# Nanobody substitutions at a proline loop of a bacterial SCP orthologue

A loop proline, flanked by an alanine and a phenylalanine, marked the site examined on the target, a bacterial SCP orthologue domain-containing protein from Bifidobacteriaceae. A helix bearing an arginine lay beside it.

Target sequence: MSVILERDIKRGQCAWQSWRESAIKALGDGVEATQINSNILNISLSDEALAVRYSLYLLENKVPGCAVEVRVAPFGAVKILEGPASDPHNLTPPDVIELEPKVWLRLASGVTKWHQEQDFGNISAIGERDDLSDILPL

Starting nanobody: ELQLVESGGGLVQAGGSLTVSCAASGRTSSINAMGWSRQAPGKERELVAVITRLGRAAYADTVKGRFTISRDNAKNTLYLQMNSLKPEDTAMYYCAASLDPESFLDYWGQGTQVTVSG

This is the structural model for those sequences.
Amino acid sequence: MSVILERDIKRGQCAWQSWRESAIKALGDGVEATQINSNILNISLSDEALAVRYSLYLLENKVPGCAVEVRVAPFGAVKILEGPASDPHNLTPPDVIELEPKVWLRLASGVTKWHQEQDFGNISAIGERDDLSDILPL
Amino acid sequence: ELQLVESGGGLVQAGGSLTVSCAASGRTSSINAMGWSRQAPGKERELVAVITRLGRAAYADTVKGRFTISRDNAKNTLYLQMNSLKPEDTAMYYCAASLDPESFLDYWGQGTQVTVSG
């Protein structure tokens, strides 16, 4: 199952690439990494939504599974990573990571590192599998 | 089946205010996020505002400070309060919803026309 509709994949790819390119440019222009967001980049609400959904699609494809839910409300969520073999009936709910859209987009693009956002209190995580630093950036 | 019906559109003078509403019926207990999009003649549909189940809202820059999205979960109704209206706000306004965290605004109403003159 895909977090992005098939008809939106090309627009999503463009929106994601534009967000990432604009963010990297802003870093080069001296903008603080943790202050980068869609407003500073002059990126519309629609394009931010597409960038989030496409980047979550990339994440889901990179590390498929159902052990961890990454929520970037209100734009989307994906389940990723394989659960332990000891949970054969999915009786344990997935671990949950919740991020604001700007935080997710910074992490996914490599503008910030996981531990930077975590130290700033920008990552809400419940469970043991609550660190995506080995998986990011995309 | 989730159904969304907009109402409250009409003709209003520039600088005026208008509230549009969206009544949801059917699978309303499953609604996760709701939002408003608009489409002016000859233009692509533009996402105007979104709101989560817990009430967190985000807005397009073109309407920020002038429009307020809200939802009444007990009545399954979404609102868009539009103040300081401009002729460029003239559009068909569509209510939208998603039923789960993975979906984004994949259910749509038929729209209500807002026309700003002057």

All structures, and all judgments of whether a substitution helped, harmed or preserved binding, came from computation and not from measurement. Each round was compared with the parent, the best design up to that point. Residues were numbered sequentially along each chain, without an antibody scheme.

In the starting model, the binder's CDR2 rested Val50 and Thr52 against target Pro74, and its Arg56 hydrogen-bonded to the same loop. CDR3 lay across the loop and the helix, while framework Leu47 met target Leu45 and Ser46.

## The helix–loop junction and the loop backbone

Round 1 tested Phe104Asn in CDR3, replacing a ring that lay against target Ala49, Arg53, Pro74 and Phe75. The variant ranked far worse than the parent. It could not be placed reliably on the target, probably because a small polar amide could not cover this largely nonpolar junction.

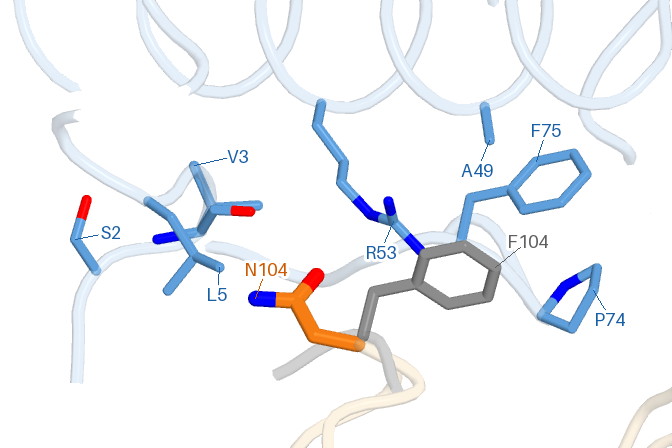
Phe104Asn is shown with the old side chain in gray, the new one in orange and target residues, including Ala49, Arg53, Pro74 and Phe75, in blue. Each close-up shows one of several predicted models, with close polar atoms joined by dashes; the discussion ignores those that don't recur across predictions.

In round 2, Arg56His changed the CDR2 residue that hydrogen-bonded to the backbone of target Ala73. The calculation strongly disfavored it. No dependable binding geometry emerged, and histidine may have been too short to keep the bond.

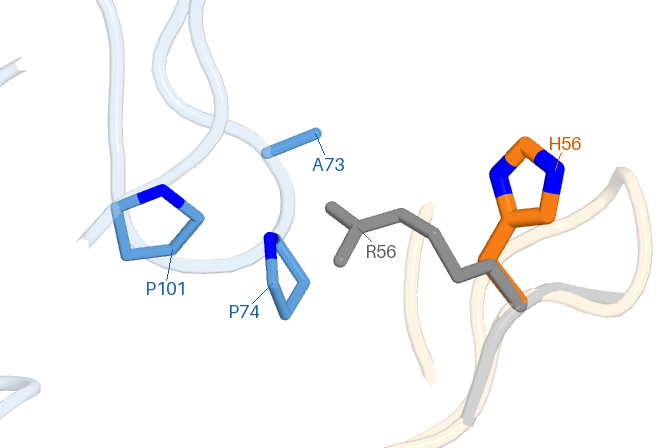
Arg56His is overlaid on the parent's pose near target Ala73 and Pro74.

Round 3 combined Arg56Gln and Phe104Met, altering both the bond to target Ala73 and the ring at the junction. By the model, this design was much less likely to bind. Its placement was uncertain, and the loss could not be assigned to either substitution alone.

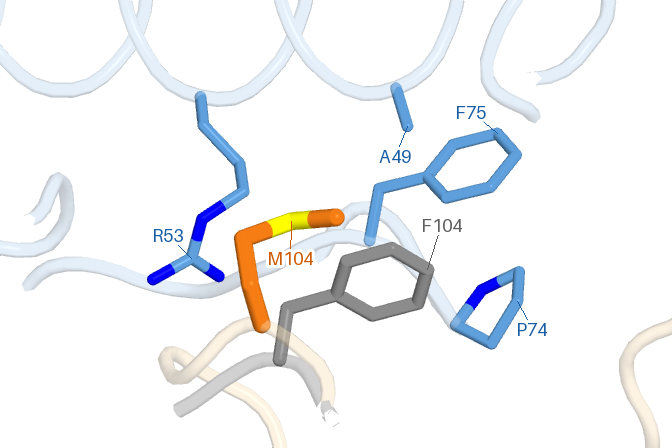
Phe104Met is laid onto the parent's pose beside target Ala49, Arg53, Pro74 and Phe75.

Phe104Val, in round 4, put a small branched side chain where the ring had spanned the target's helix and loop. It ranked far worse and gave no convincing complex. Nonpolar character alone was apparently insufficient without the reach and flat face of phenylalanine.

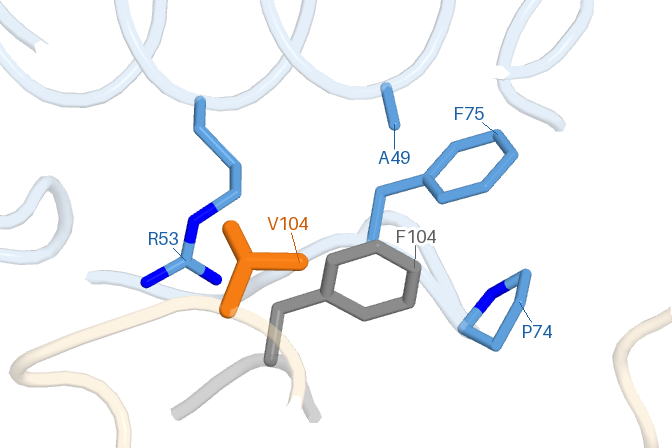
Phe104Val is superimposed on the parent's pose with target Ala49, Arg53, Pro74 and Phe75.

Round 5 introduced Arg56Ser at the binder's hydrogen bond to target Ala73. The variant was disfavored. Serine only grazed the loop, and the binder shifted, bringing its Ala58 onto target Pro74, its Asp61 onto target Asn39 and its Asp106 into a salt bridge with target Arg7. These gains seemingly did not offset the losses, which included the backbone bond from binder Pro101 to target Ala77 and the contact of binder Phe104 with target Pro74.

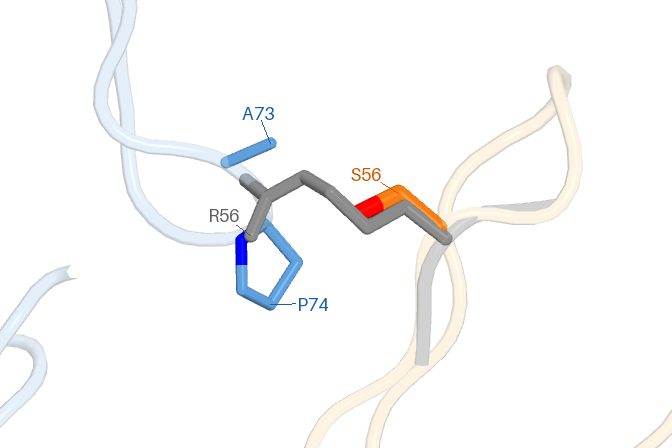
Arg56Ser is shown near target Ala73 and Pro74, with the parent laid onto the new pose.

## CDR3 and the target's amino terminus

Round 6 made Asp100Ser at a CDR3 position with no consistent target contact. The design ranked better and became the parent. Serine made no lasting contact either, so the contacts did not explain the gain, although an effect on loop shape or charge was possible.

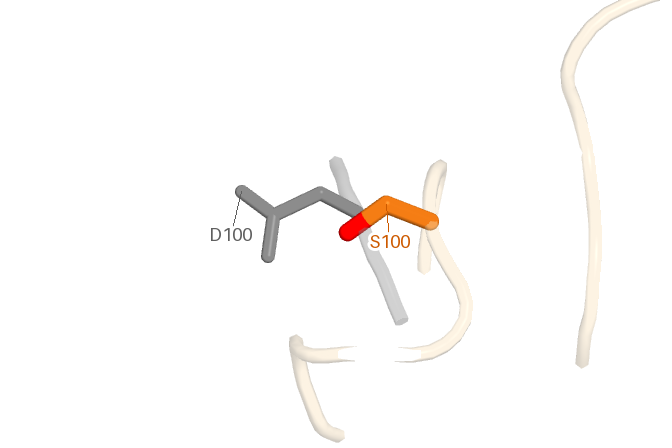
Asp100Ser is shown with no target residue close enough to be drawn.

In round 7, Glu102Arg reversed the charge of a CDR3 residue that touched target Ala77, bonded through its backbone to target Arg53 and lay near the like-charged target Glu69. The calculation favored the substitution, and it was carried forward. Arginine kept the bond to Arg53 and reached further across the target, hydrogen-bonding to the backbones of Met1 and Ala77, lying against Val3 and forming a salt bridge with Glu60. Exchanging repulsion for attraction probably outweighed a lost contact between binder Ala33 and target Pro74.

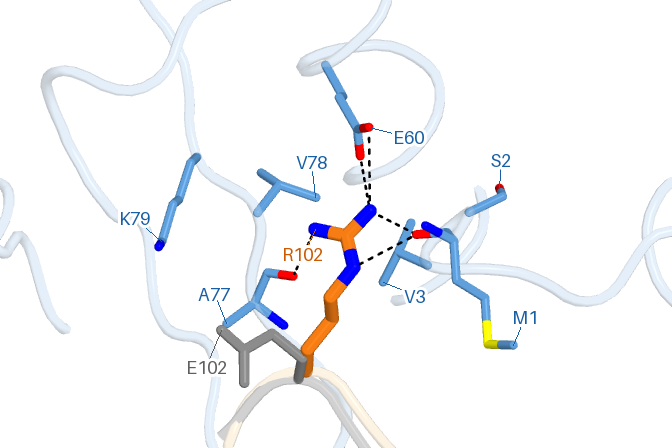
Glu102Arg is shown among target residues including Met1, Val3, Glu60 and Ala77.

Round 8 tested Ser103Trp, where the CDR3 serine only brushed target Arg53 and Pro74. The model rated the variant much less likely to bind. It found no settled position, suggesting that the bulky indole did not fit.

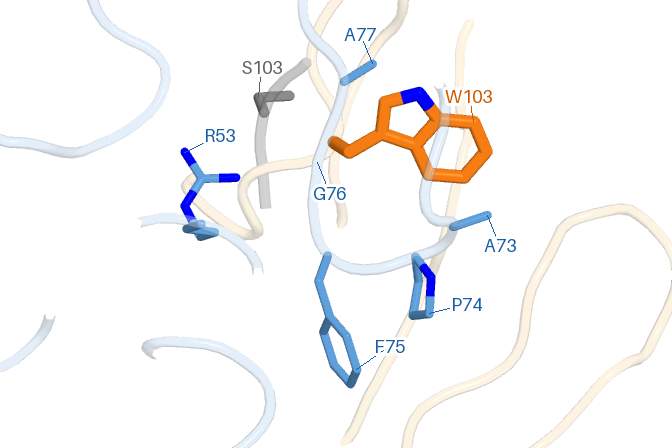
Ser103Trp is overlaid on the parent's pose beside target Arg53 and Ala73 through Ala77.

## CDR2 and CDR3 around the proline loop

Thr52Asp, in round 9, replaced a CDR2 threonine that rested on target Ala73 and Pro74. The variant ranked worse. Aspartate scarcely reached Pro74, and binder Pro101 lost contact with target Arg71. In this setting, a carboxylate seemed a poor substitute for threonine's packing surface.

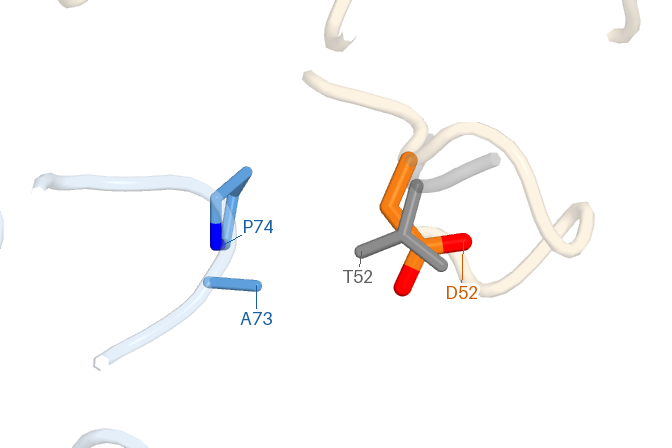
Thr52Asp is shown beside target Ala73 and Pro74.

Round 10 paired Thr52Asp, at the same loop contact, with Tyr59Phe, at a CDR2 position that lightly touched target Leu45. The pair was disfavored. Both new side chains made only marginal contact, and binder Pro101 again left target Arg71. A new salt bridge between binder Arg56 and target Glu98 apparently did not compensate.

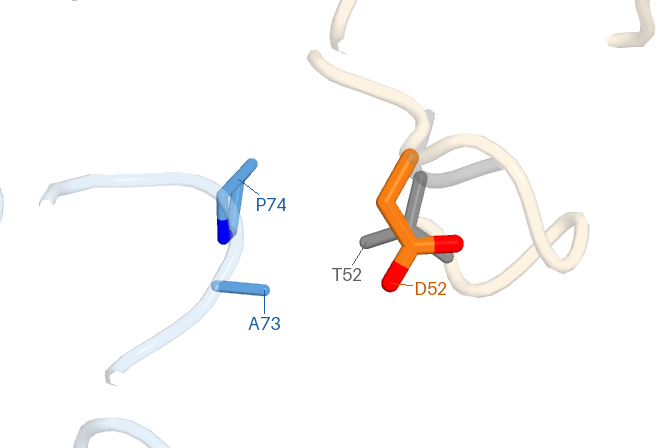
The Thr52Asp substitution of round 10 is shown with target Ala73 and Pro74.

Round 11 made Pro101Ala and Arg102Asp in CDR3. The proline had touched target Arg71 and shared a backbone bond with target Ala77, while the arginine had engaged the target's amino terminus and Glu60. This design ranked far worse and could not be positioned with confidence. A negative charge near target glutamates and a more flexible loop were both plausible causes, but they were not separated.

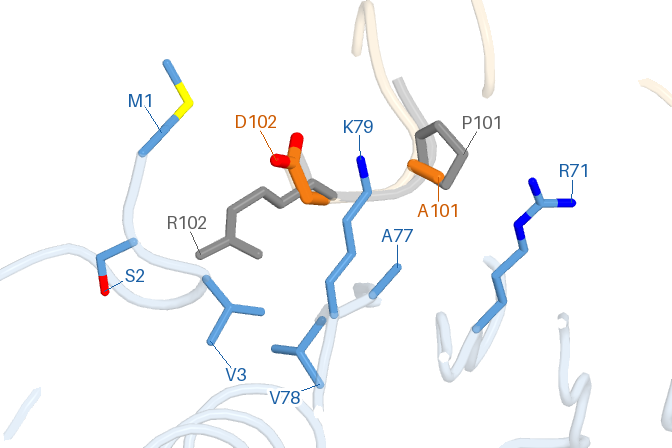
Pro101Ala and Arg102Asp are shown with target residues including Met1, Val3, Arg71 and Ala77.

In round 12, Ser103Gln and Phe104Leu changed the serine near target Arg53 and the ring at the helix–loop junction. The calculation strongly disfavored the combination. No reliable complex was obtained, and either crowding at binder position 103 or loss of the ring could have been responsible.

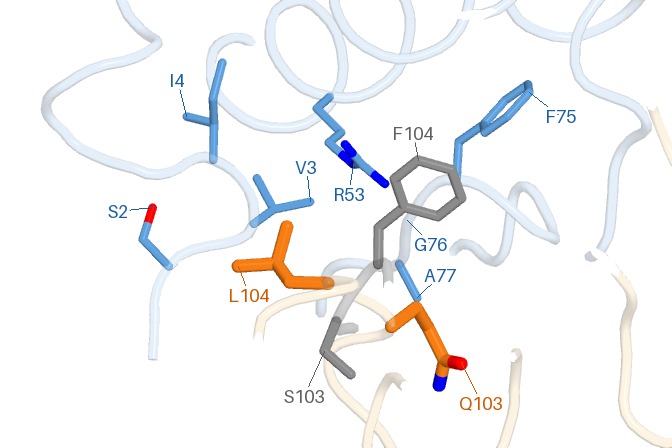
Ser103Gln and Phe104Leu are shown with target residues including Arg53, Phe75 and Ala77.

Round 13 combined Thr52Asp and Arg56Ala, replacing the threonine on target Ala73 and Pro74 and the arginine bonded to the Ala73 backbone. By the model, the variant was more likely to bind, and it became the parent. Binder Asp52 now lay against target Pro74, binder Ala58 against target Pro74 and Phe75, and binder Asp61 against target Asn39. The new Ala56 only skimmed the loop. Binder Lys64 lost its hydrogen bond to target Asn39, and binder Pro101 lost its contacts with target Arg71 and Ala77.

Because Thr52Asp alone had been disfavored, removing the long arginine may have let CDR2 settle in a way that accommodated aspartate. Arg56Ala was never tested alone, however, so the gain could be credited only to the pair.

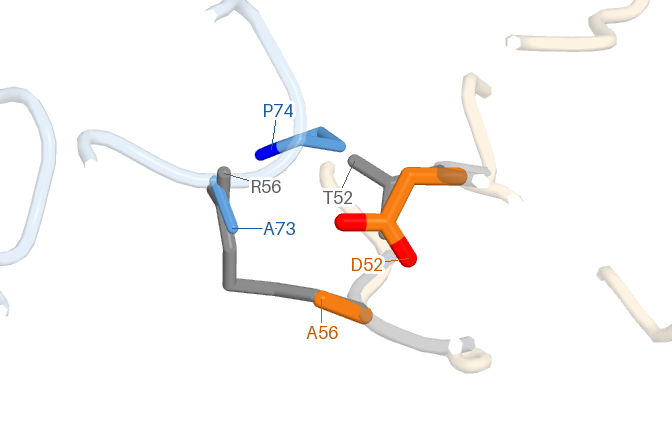
Thr52Asp and Arg56Ala are shown near target Ala73 and Pro74, with the previous parent laid onto the new pose.

Round 14 tested Asp52Glu and Ala58Gly in CDR2, where both old residues touched target Pro74 and the alanine also met target Phe75. The design ranked far worse. Glutamate contacted target Ala73 and Pro74, but glycine hardly touched the target. The missing methyl group, the longer acid or both may have spoiled the fit.

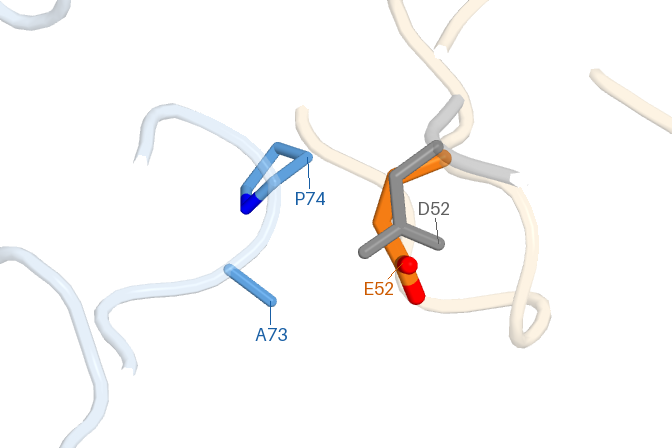
Asp52Glu is shown beside target Ala73 and Pro74.

## The helix arginine and the adjoining loop

Round 15 introduced Pro101Leu and Phe104Ile. In this parent, the proline's backbone bonded to target Arg53, and the ring lay on target Ala49, Arg53 and Phe75. The pair was strongly disfavored. Leucine kept the backbone bond and binder Arg102 gained a contact with target Ser2, but isoleucine reached only the two helix residues. Losing target Phe75 was a plausible cause, as was losing proline's rigidity.

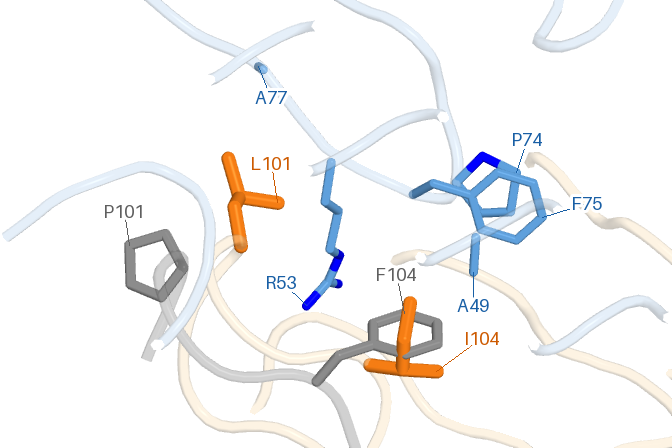
Pro101Leu and Phe104Ile are shown with target residues including Ala49, Arg53 and Phe75.

In round 16, Arg102Glu restored the starting residue at a position whose only steady contact was now a backbone bond to target Arg53. The variant ranked about the same, and the parent was retained. Glutamate kept that bond and added packing and a backbone hydrogen bond with target Leu5. Arginine's earlier advantage probably depended on side-chain contacts that this parent no longer made.

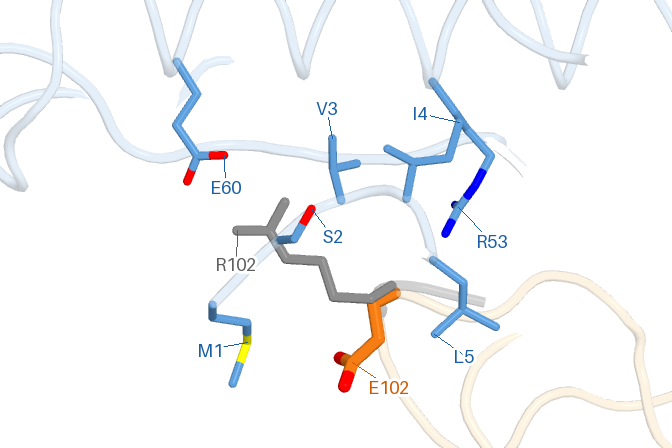
Arg102Glu is shown with target Met1 through Leu5, Arg53 and Glu60.

Asp52Leu, in round 17, put a nonpolar side chain where the CDR2 aspartate met target Pro74. The model judged this variant much less likely to bind. Leucine touched target Ala73 and Pro74, but the binder moved, and its Leu47, Pro101 and Arg102 regained hydrogen bonds to target Ser46, Ala77 and Met1, respectively. The likely cost was that binder Ala58 left target Pro74 and Phe75, and binder Asp61 left target Asn39.

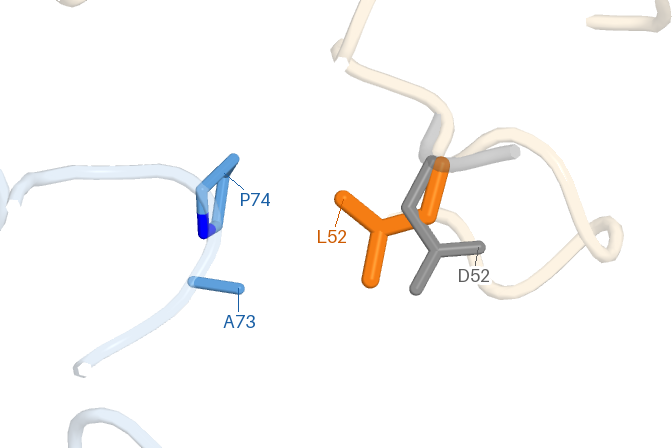
Asp52Leu is shown near target Ala73 and Pro74, with the parent laid onto the new pose.

Round 18 made Ser103Tyr at a CDR3 residue whose backbone bonded to target Arg53. It ranked far worse. Tyrosine kept the bond and spread over target Pro74 through Ala77, while binder Phe104 lost contact with target Phe75. The new ring appeared to compete with its neighbor for the same surface.

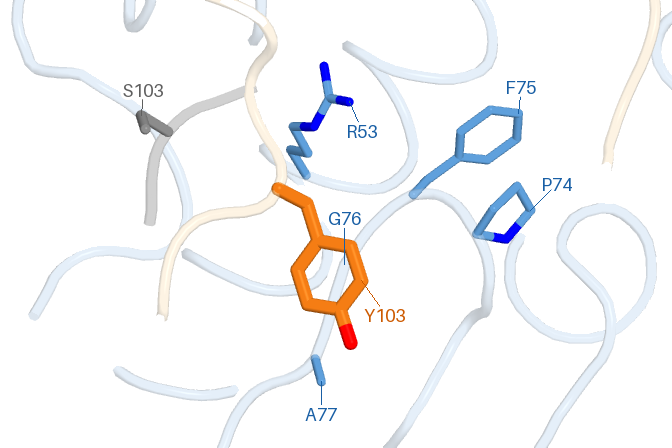
Ser103Tyr is shown with target Arg53 and Pro74 through Ala77, with the parent laid onto the new pose.

## The interface as a whole

The best design came from round 13 and carried Thr52Asp, Arg56Ala, Asp100Ser and Glu102Arg. It ranked far better than the start, and its interface was predicted with confidence.

Final nanobody: ELQLVESGGGLVQAGGSLTVSCAASGRTSSINAMGWSRQAPGKERELVAVIDRLGAAAYADTVKGRFTISRDNAKNTLYLQMNSLKPEDTAMYYCAASLSPRSFLDYWGQGTQVTVSG

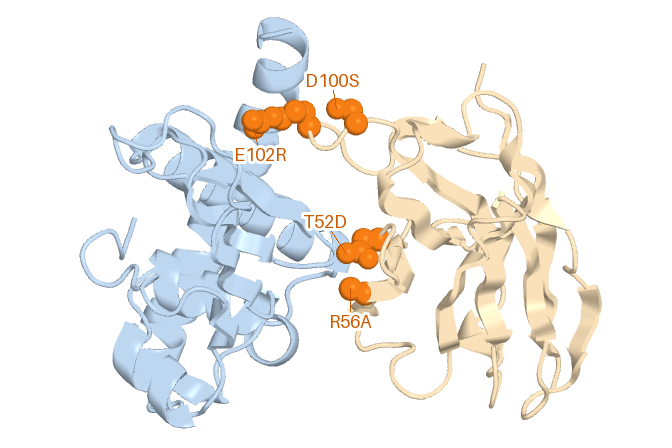
The final complex is shown with the target in pale blue, the binder in pale orange and the side chains that differ from the start as orange spheres.

The predictions favored a binder that covered the target's proline loop with compact side chains and bridged to the helix with one aromatic ring. That ring was binder Phe104, lying on target Ala49, Arg53 and Phe75, and every variant lacking it ranked far worse. The backbone of binder residues 101 to 103 held target Arg53, with proline retained at 101 and a small serine preferred to aromatic residues at 103. Serine was favored over aspartate at binder position 100. Arginine at 102 was favored where it reached target Glu60 and the amino terminus, but glutamate did about as well in the final setting.

In CDR2, the preferred arrangement placed Val50, Asp52 and Ala58 on target Pro74, with Ala58 also meeting target Phe75. Binder Asp52 was favored only together with Ala56, and the other replacements of Arg56 were disfavored. Framework Leu47 and Asp61 completed the interface, the first on target Leu45 and Ser46 and the second on target Asn39. The predictions argued against removing the ring at binder position 104, enlarging 103, placing leucine at 52, or lengthening 52 while trimming 58, even where the new side chain itself touched more of the target.